# Substitutions in a nanobody directed at a Peptoniphilus gp18 domain protein

The target is a Peptoniphilus protein containing a cyanophage baseplate Pam3 plug gp18 domain, and the sequence shown may be only one domain of it. The site comprises its N-terminal loop, a nearby exposed strand, and a strand and loop near the C-terminus.

Target: MKFINIDKNQIPYEFEIVLDNSTFQFELNYNSVGDFFTVSLKKDHVKIIDNYKVVYNVELFENLKHLGVPKVVIKPFDTTGTANKADYENMNEDVFLYVLDT

Starting nanobody: QVKLQESGGGLVQPGESLTLSCAVSVRLSDDLDLGWYRQAPGKQREMVASIIGDDIKMYLDSVKGRFTVSRDNTKNTVKLQMNSLKPEDTAIYYCNASEILDGKAKQYWGQGTQVTVSS

Modelled complex:
Amino acid sequence: MKFINIDKNQIPYEFEIVLDNSTFQFELNYNSVGDFFTVSLKKDHVKIIDNYKVVYNVELFENLKHLGVPKVVIKPFDTTGTANKADYENMNEDVFLYVLDT
Amino acid sequence: QVKLQESGGGLVQPGESLTLSCAVSVRLSDDLDLGWYRQAPGKQREMVASIIGDDIKMYLDSVKGRFTVSRDNTKNTVKLQMNSLKPEDTAIYYCNASEILDGKAKQYWGQGTQVTVSS
């Protein structure tokens, strides 16, 4: 299963997805007070989403699809079913940002 | 089980270019994260660039715009094009493959290739 391989020691962690001749820049950040990650999104170098909360088993930008987000499904979950939250300890250990094709 | 072998390192002058290549012993699936890490003396190893599938690329901020990662699925290779090299790019560069097996991340490492940019 395709996933975004992050290094928690390199936050803010940046990656790009190129779709339909547009470049989407993602910036992953961490909120240490609430113990959660956020994602900011630029389309062709223009920020369109700022600090969207990464929530366990919830598709990124699920409620913001009208803003021209990339047509990919990125969802944080644990395929073993053990975890129930996406936090610093379990991200890229048991919980991964999976890229789903459908 | 995955074997990785780097090539293309060397000594260059500032502003020059190098291409690193990594031979991968297995077919390159879209589930395999392929990338380059580097380690300079006295520093922690850091991710430089990685690619998953044909469309998801990740770069260290300090190399963005200068380095390009790519993969060739027919030759089972991953490459790092390094342009506008600087003395701070001097390091041992390691090829890395990462995949998820049974809900856990598994990593495979090459032996490394030295890149030296003269100061």

All structures and binding effects here are computed predictions, not experimental findings. Numbering is sequential along each chain rather than by an antibody scheme. Substitutions always refer to the nanobody, and each variant is built on and compared with the incumbent, the best design so far.

## CDR2 and the neighboring loops

Met58Arg/Tyr59Asp alters CDR2, where Met58 rests against target Tyr13 and Phe15 and Tyr59 grazes target Glu14. Predicted binding is greatly reduced. No reliable complex emerges, possibly because the pair brings charge to an aromatic patch and an acid near a glutamate.

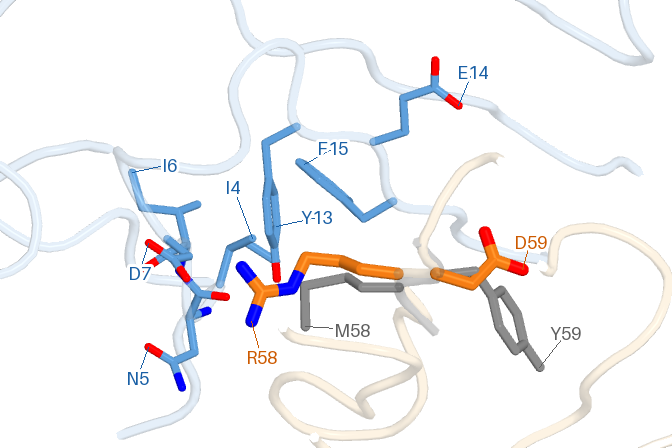
Met58Arg/Tyr59Asp overlaid on the earlier pose near target Tyr13, Glu14 and Phe15, with old side chains gray, new ones orange and target residues blue. Throughout, dashed lines are the polar contacts of just the one model drawn; the discussion ignores those that don't recur across predictions.

In Asp55Ser/Gly103Asp, the CDR2 aspartate had a salt bridge to target Lys2 and a backbone bond to Val18, while the CDR3 glycine skimmed the target around Thr80 and Phe96. This is a much poorer predicted binder. The nanobody docks differently, with Ser55 unengaged and Asp103 meeting target Lys53 and Val55. Either substitution could be responsible.

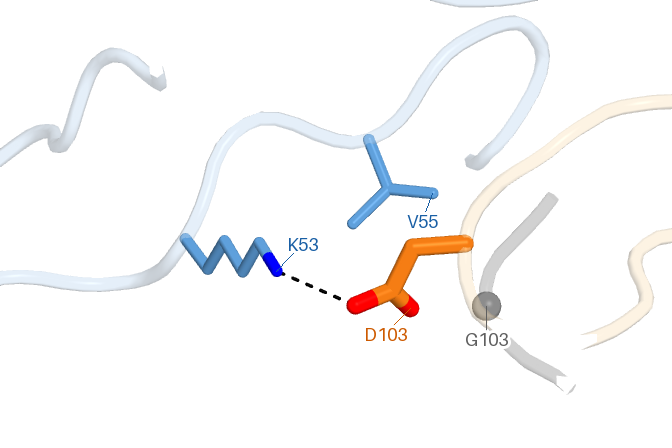
Gly103Asp beside target Lys53 and Val55, with the old binder overlaid on the new pose.

Asp33Thr replaces a CDR1 residue that contacts target Phe3 and hydrogen-bonds to Asn5. It is predicted to be neutral and is not retained. Thr33 bonds to the target's Phe3 backbone instead, apparently an even trade.

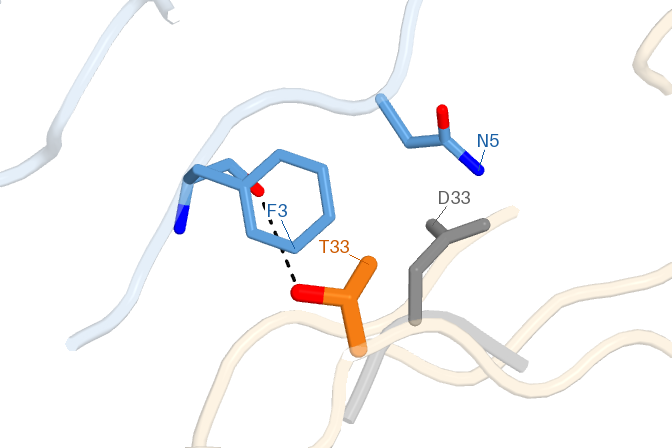
Asp33Thr with target Phe3 and Asn5.

Asp30Ser/Ser50Leu changes a CDR1 residue that brushes target Lys2 and a CDR2 residue with no stable partner. Predicted affinity decreases. In an altered pose, Leu50 meets target Phe77 and Ser30 is unengaged. The old contacts offer little explanation.

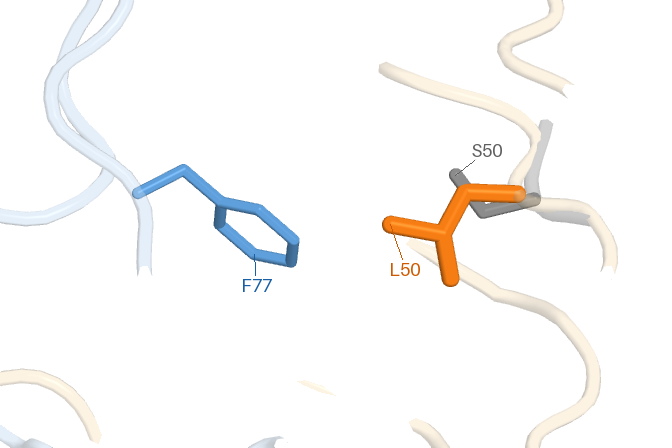
Ser50Leu beside target Phe77, with the old binder overlaid on the new pose.

Gly103Ala adds only a methyl group where CDR3 skims target Thr79, Thr80, Glu93, Asp94 and Phe96. It is predicted to be strongly deleterious. The nanobody relocates, placing Ala103 against target Val55. The loop may need glycine's backbone freedom, or lack room for a side chain.

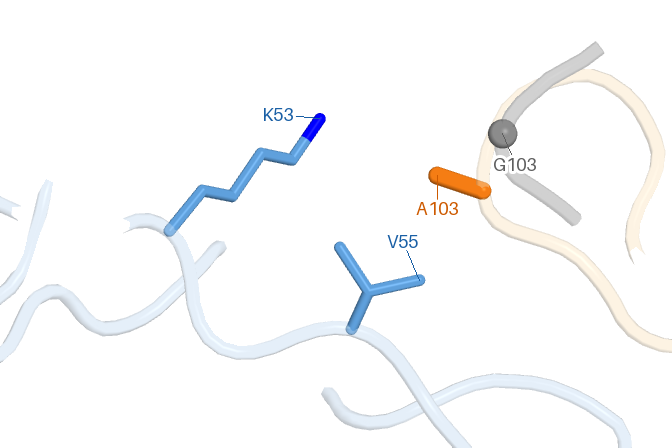
Gly103Ala near target Lys53 and Val55, with the old binder overlaid on the new pose.

## The strand pairing and the CDR3 turn

Lys57Tyr changes a CDR2 residue whose backbone pairs with target Glu16. Predicted binding is improved, and this variant becomes the incumbent. Tyr57 pairs with target Val18 while Tyr59 takes over Glu16, indicating a shift in strand register. Framework Tyr37 and Gln44 gain hydrogen bonds to target Asn5 and Gln10, although Ile56 loosens its hold. Tyrosine's preference for strands may favor this alignment.

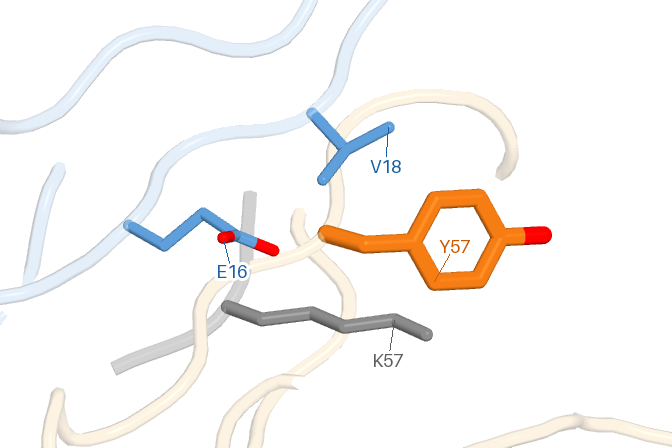
Lys57Tyr with target Glu16 and Val18.

Met58Glu/Gln107Asn replaces the methionine, now against target Ile4 and Phe15, and a CDR3 residue marginally touching target Asn5. Predicted affinity falls sharply. Glu58 keeps only Phe15, Asn107 remains marginal, and framework hydrogen bonds to target Gln25 disappear. A carboxylate in a hydrophobic site is the likelier cause.

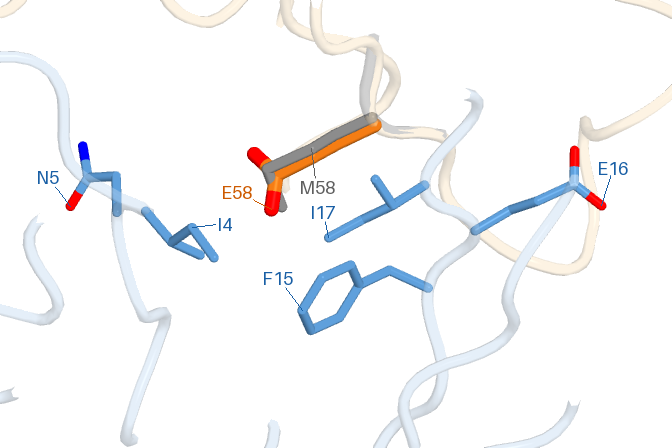
Met58Glu among target Ile4, Phe15 and Ile17.

Gly103Pro revisits the glycine lying lightly against target Thr80 and Phe96. The variant is a poorer predicted binder. Pro103 reaches target Phe3, Phe96 and Tyr98, but Asp33 and Ser98 lose Phe3, and Ser98 loses its bond to Asn5. The rigid ring probably reshapes the loop at its neighbors' expense.

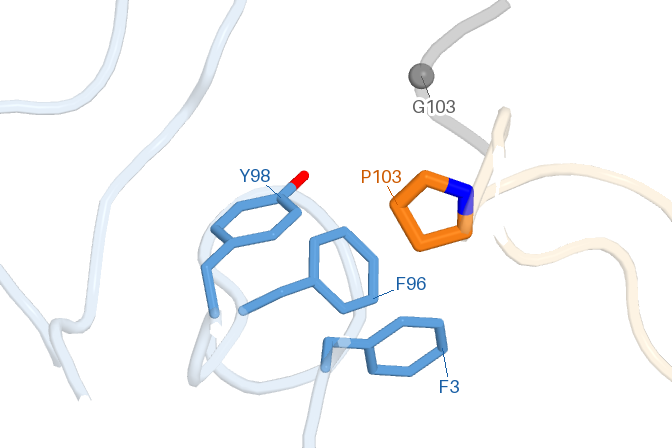
Gly103Pro with target Phe3, Phe96 and Tyr98, with the old binder overlaid on the new pose.

Met58Ser shortens the side chain lying against target Ile4 and Phe15. Predicted binding is markedly reduced. Ser58 contacts target Phe15 and Ile17 but not Ile4, and the framework bonds to Gln25 are again lost. This single substitution suggests that the site needs methionine's nonpolar bulk.

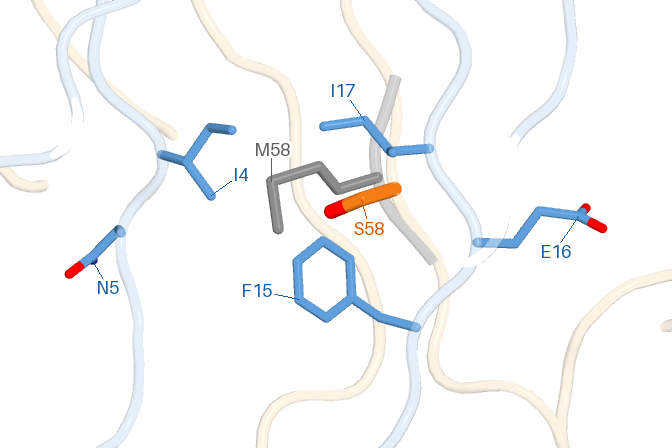
Met58Ser among target Ile4, Phe15 and Ile17.

## The aromatic patch and its surroundings

Asp33Asn/Tyr59Phe/Ile100Leu/Gly103Ile spans all three CDRs. Asp33 touches target Phe3, Tyr59 meets target Glu16 and Val18, and Ile100 sits among target Phe3, Phe96 and Tyr98, with Gly103 alongside. The combination is predicted to be strongly deleterious. Asn33 bonds to the Phe3 backbone, Phe59 loses Val18, Leu100 keeps its aromatic partners, and Ile103 meets target Thr80. Earlier variants make the loss of glycine a plausible cause.

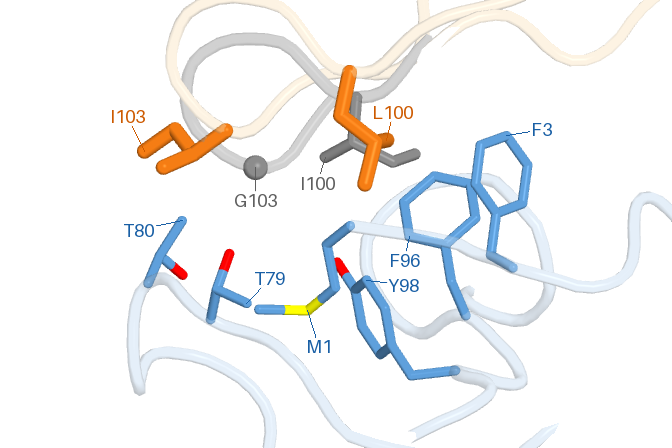
Ile100Leu/Gly103Ile near target Phe3, Thr80, Phe96 and Tyr98.

Asp31Tyr/Gly53Leu/Asp55Glu/Ile100Phe enlarges residues grazing target Met1 and Lys2, the salt-bridge partner of Lys2, and the isoleucine in the aromatic patch. Predicted affinity decreases steeply. No dependable docking is found; crowding is possible, but no single substitution can be blamed.

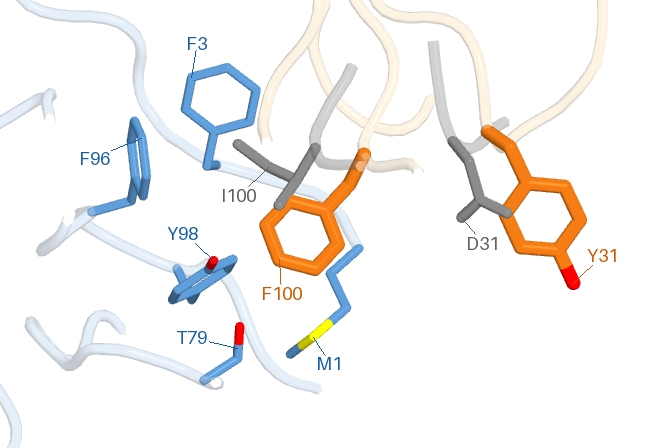
Ile100Phe and Asp31Tyr overlaid on the earlier pose near target Met1, Phe3, Phe96 and Tyr98.

Ile56Tyr/Asp102Lys changes a CDR2 residue loosely facing target Ile17, Leu19 and Val99 and a CDR3 residue brushing target Thr80. It is a far poorer predicted binder. Tyr56 engages target Ile17, Val72 and Val99, while Lys102 stays peripheral. Asp55 loses its salt bridge and Tyr57 bonds to target Glu16, suggesting that the larger ring disturbs the strand register.

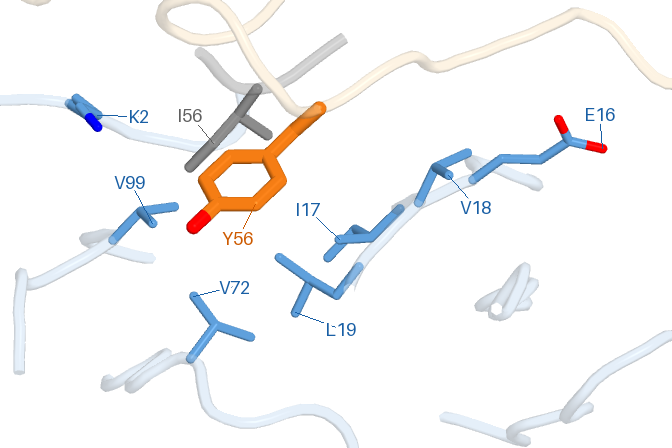
Ile56Tyr among target Ile17, Val72 and Val99.

Gly53Leu/Ile100Thr alters the glycine near target Lys2 and the isoleucine among the target aromatics. Predicted binding is severely reduced. The complex cannot be modelled reliably, perhaps because leucine strains the CDR2 turn or threonine is too polar for the patch.

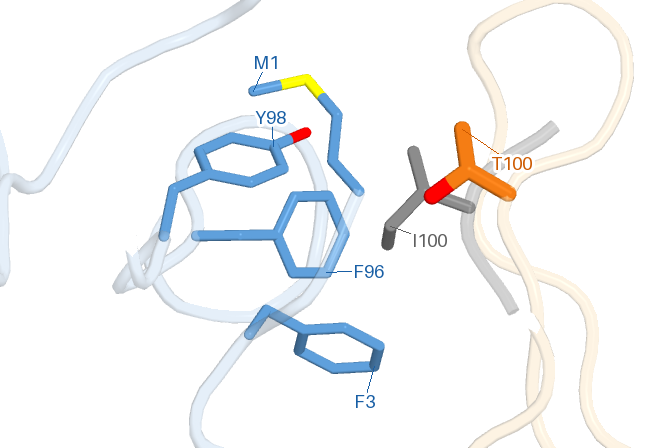
Ile100Thr overlaid on the earlier pose near target Phe3, Phe96 and Tyr98.

Tyr57Asn/Ile100Val/Asp102Gly/Gly103Met changes the residue paired with target Val18, the same isoleucine, and two residues near target Thr80. Predicted affinity drops heavily. No trustworthy pose results, and the loss of Tyr57 or Gly103 may matter as much as the smaller side chain at 100.

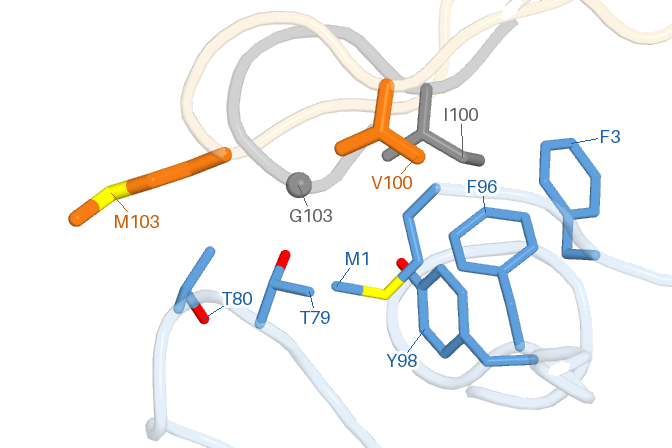
Ile100Val/Gly103Met near target Phe3, Thr80, Phe96 and Tyr98.

## Around the target's N-terminal loop

Asp33Asn/Ser98Ala replaces two residues touching target Phe3, of which Ser98 in CDR3 also hydrogen-bonds to target Asn5. The pair is predicted to be beneficial and joins the incumbent. Asn33 keeps Phe3 and bonds to its backbone, while Ala98 makes only faint contact. A neutral amide may suit this spot better than a partly buried charge, though the two effects are not separated.

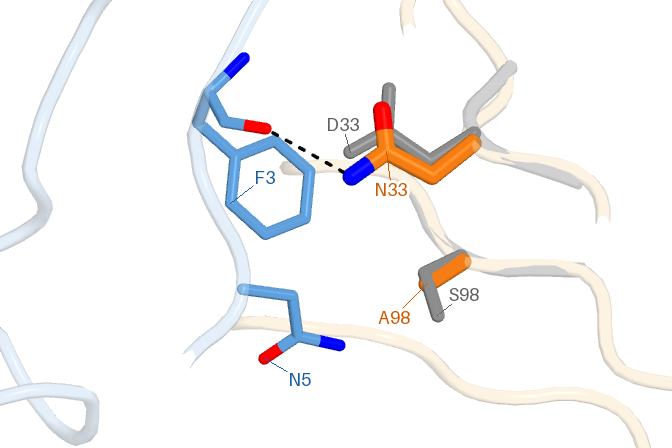
Asp33Asn/Ser98Ala with target Phe3 and Asn5.

Asp54Ser/Glu99Thr removes a CDR2 acid with no stable partner and a CDR3 acid grazing target Phe3. Predicted binding is essentially unchanged, so the incumbent stands. Neither replacement gains a contact, consistent with peripheral roles.

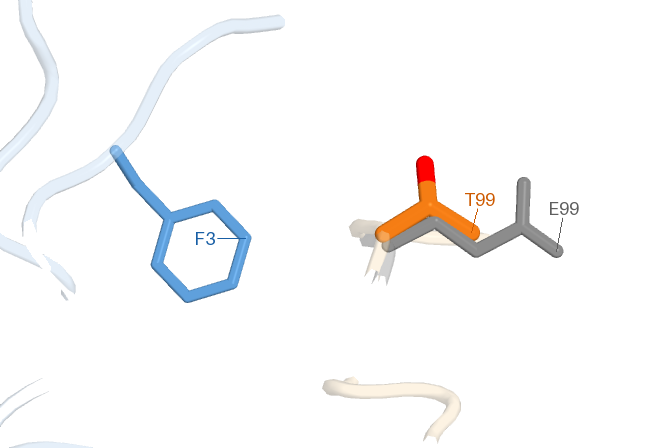
Glu99Thr beside target Phe3.

Ala105Trp enlarges a CDR3 residue resting on target Phe96. It is predicted to be neutral and is not carried forward. Trp105 also reaches target Phe3 and Asn92, so bulk appears tolerated here without paying off by itself.

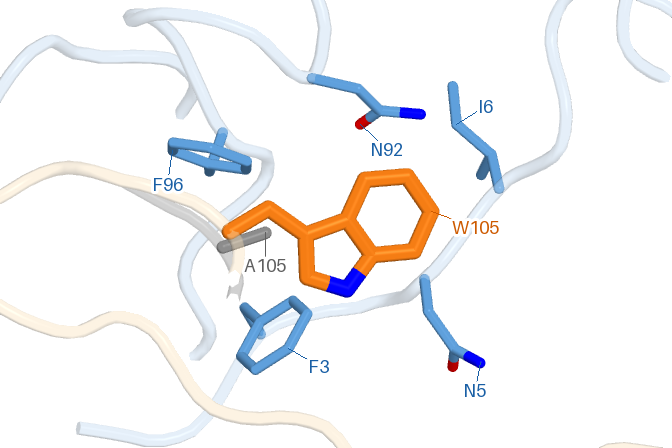
Ala105Trp with target Phe3, Asn92 and Phe96.

Ile56Thr/Tyr57Lys replaces the isoleucine, now against target Leu19 and Val99, and the tyrosine paired with target Val18. Predicted affinity decreases. Thr56 turns to target Lys2 and Ile17, Lys57 makes no backbone bond, and Asp55 loses its salt bridge. Weaker strand pairing and lost hydrophobic contact probably both contribute.

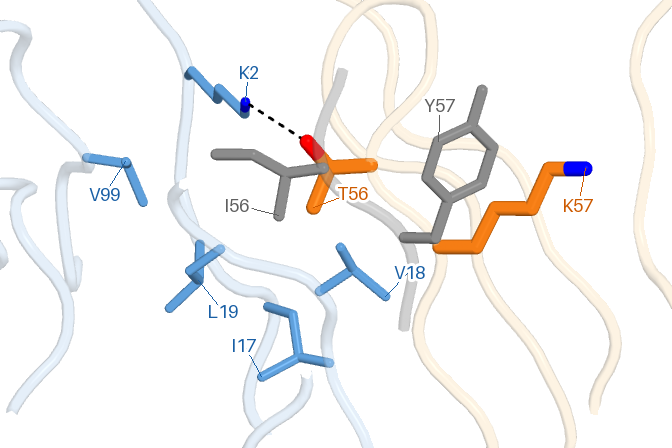
Ile56Thr/Tyr57Lys near target Lys2, Ile17, Val18, Leu19 and Val99.

Ile52Tyr/Glu99Thr/Asp102Arg/Ala105Leu changes a CDR2 residue lying along target Lys2, Phe3 and Ile4, and CDR3 residues near target Phe3, Thr80 and Phe96, respectively. This is a better predicted binder and becomes the incumbent. Tyr52 covers Lys2 and Phe3, Leu105 spans Phe3 and Phe96, and Thr99 and Arg102 remain marginal. Ile56 gains target Lys2 and Ile17, while CDR1 loses contacts with Met1 and Phe3. Better nonpolar packing or less negative charge facing an acidic target could explain the gain, but neither is isolated.

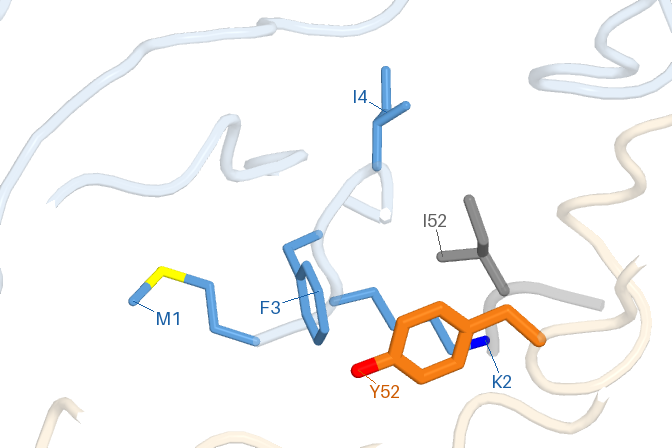
Ile52Tyr beside target Lys2, Phe3 and Ile4.

## The assembled interface

The best design overall carries Asp33Asn/Ile52Tyr/Lys57Tyr/Ser98Ala/Glu99Thr/Asp102Arg/Ala105Leu. Its interface is confidently modelled, and its predicted binding is far better than that of the starting nanobody.

Final nanobody: QVKLQESGGGLVQPGESLTLSCAVSVRLSDDLNLGWYRQAPGKQREMVASIYGDDIYMYLDSVKGRFTVSRDNTKNTVKLQMNSLKPEDTAIYYCNAATILRGKLKQYWGQGTQVTVSS

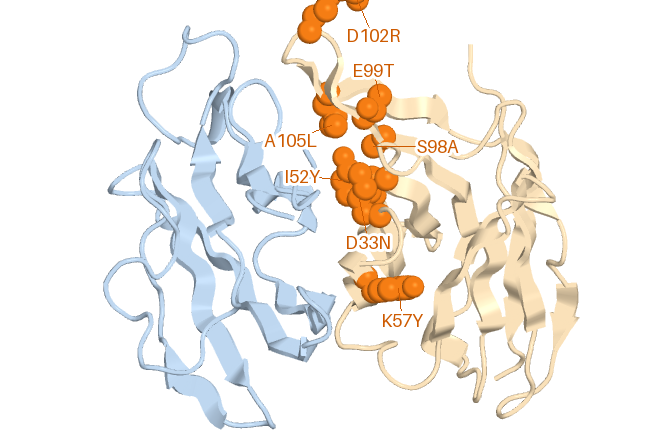
The final complex, with the target pale blue, the nanobody pale orange and side chains differing from the start as orange spheres.

The predictions favor a binder that extends the target's sheet, with nanobody Tyr57, Tyr59 and Asp61 pairing through their backbones with target Val18, Glu16 and Glu14. They also favor aliphatic side chains at 56 and 58 against target Ile4, Phe15, Ile17, Leu19 and Val99. The target's Phe3, Phe96 and Tyr98 patch is served by Ile100, supported by Leu105 and Tyr52, although position 100 is never varied alone. Salt bridges from Asp55 to target Lys2 and from Lys104 to target Asp94 flank these contacts.

The models argue most clearly against replacing Gly103 or making position 58 small and polar or charged. With less certainty, they disfavor enlarging Gly53 or exchanging Ile56, Tyr57 or Ile100. Positions 33, 54, 99 and 105 appear more permissive, and added contacts seem useful only when the strand pairing and the CDR3 turn are preserved.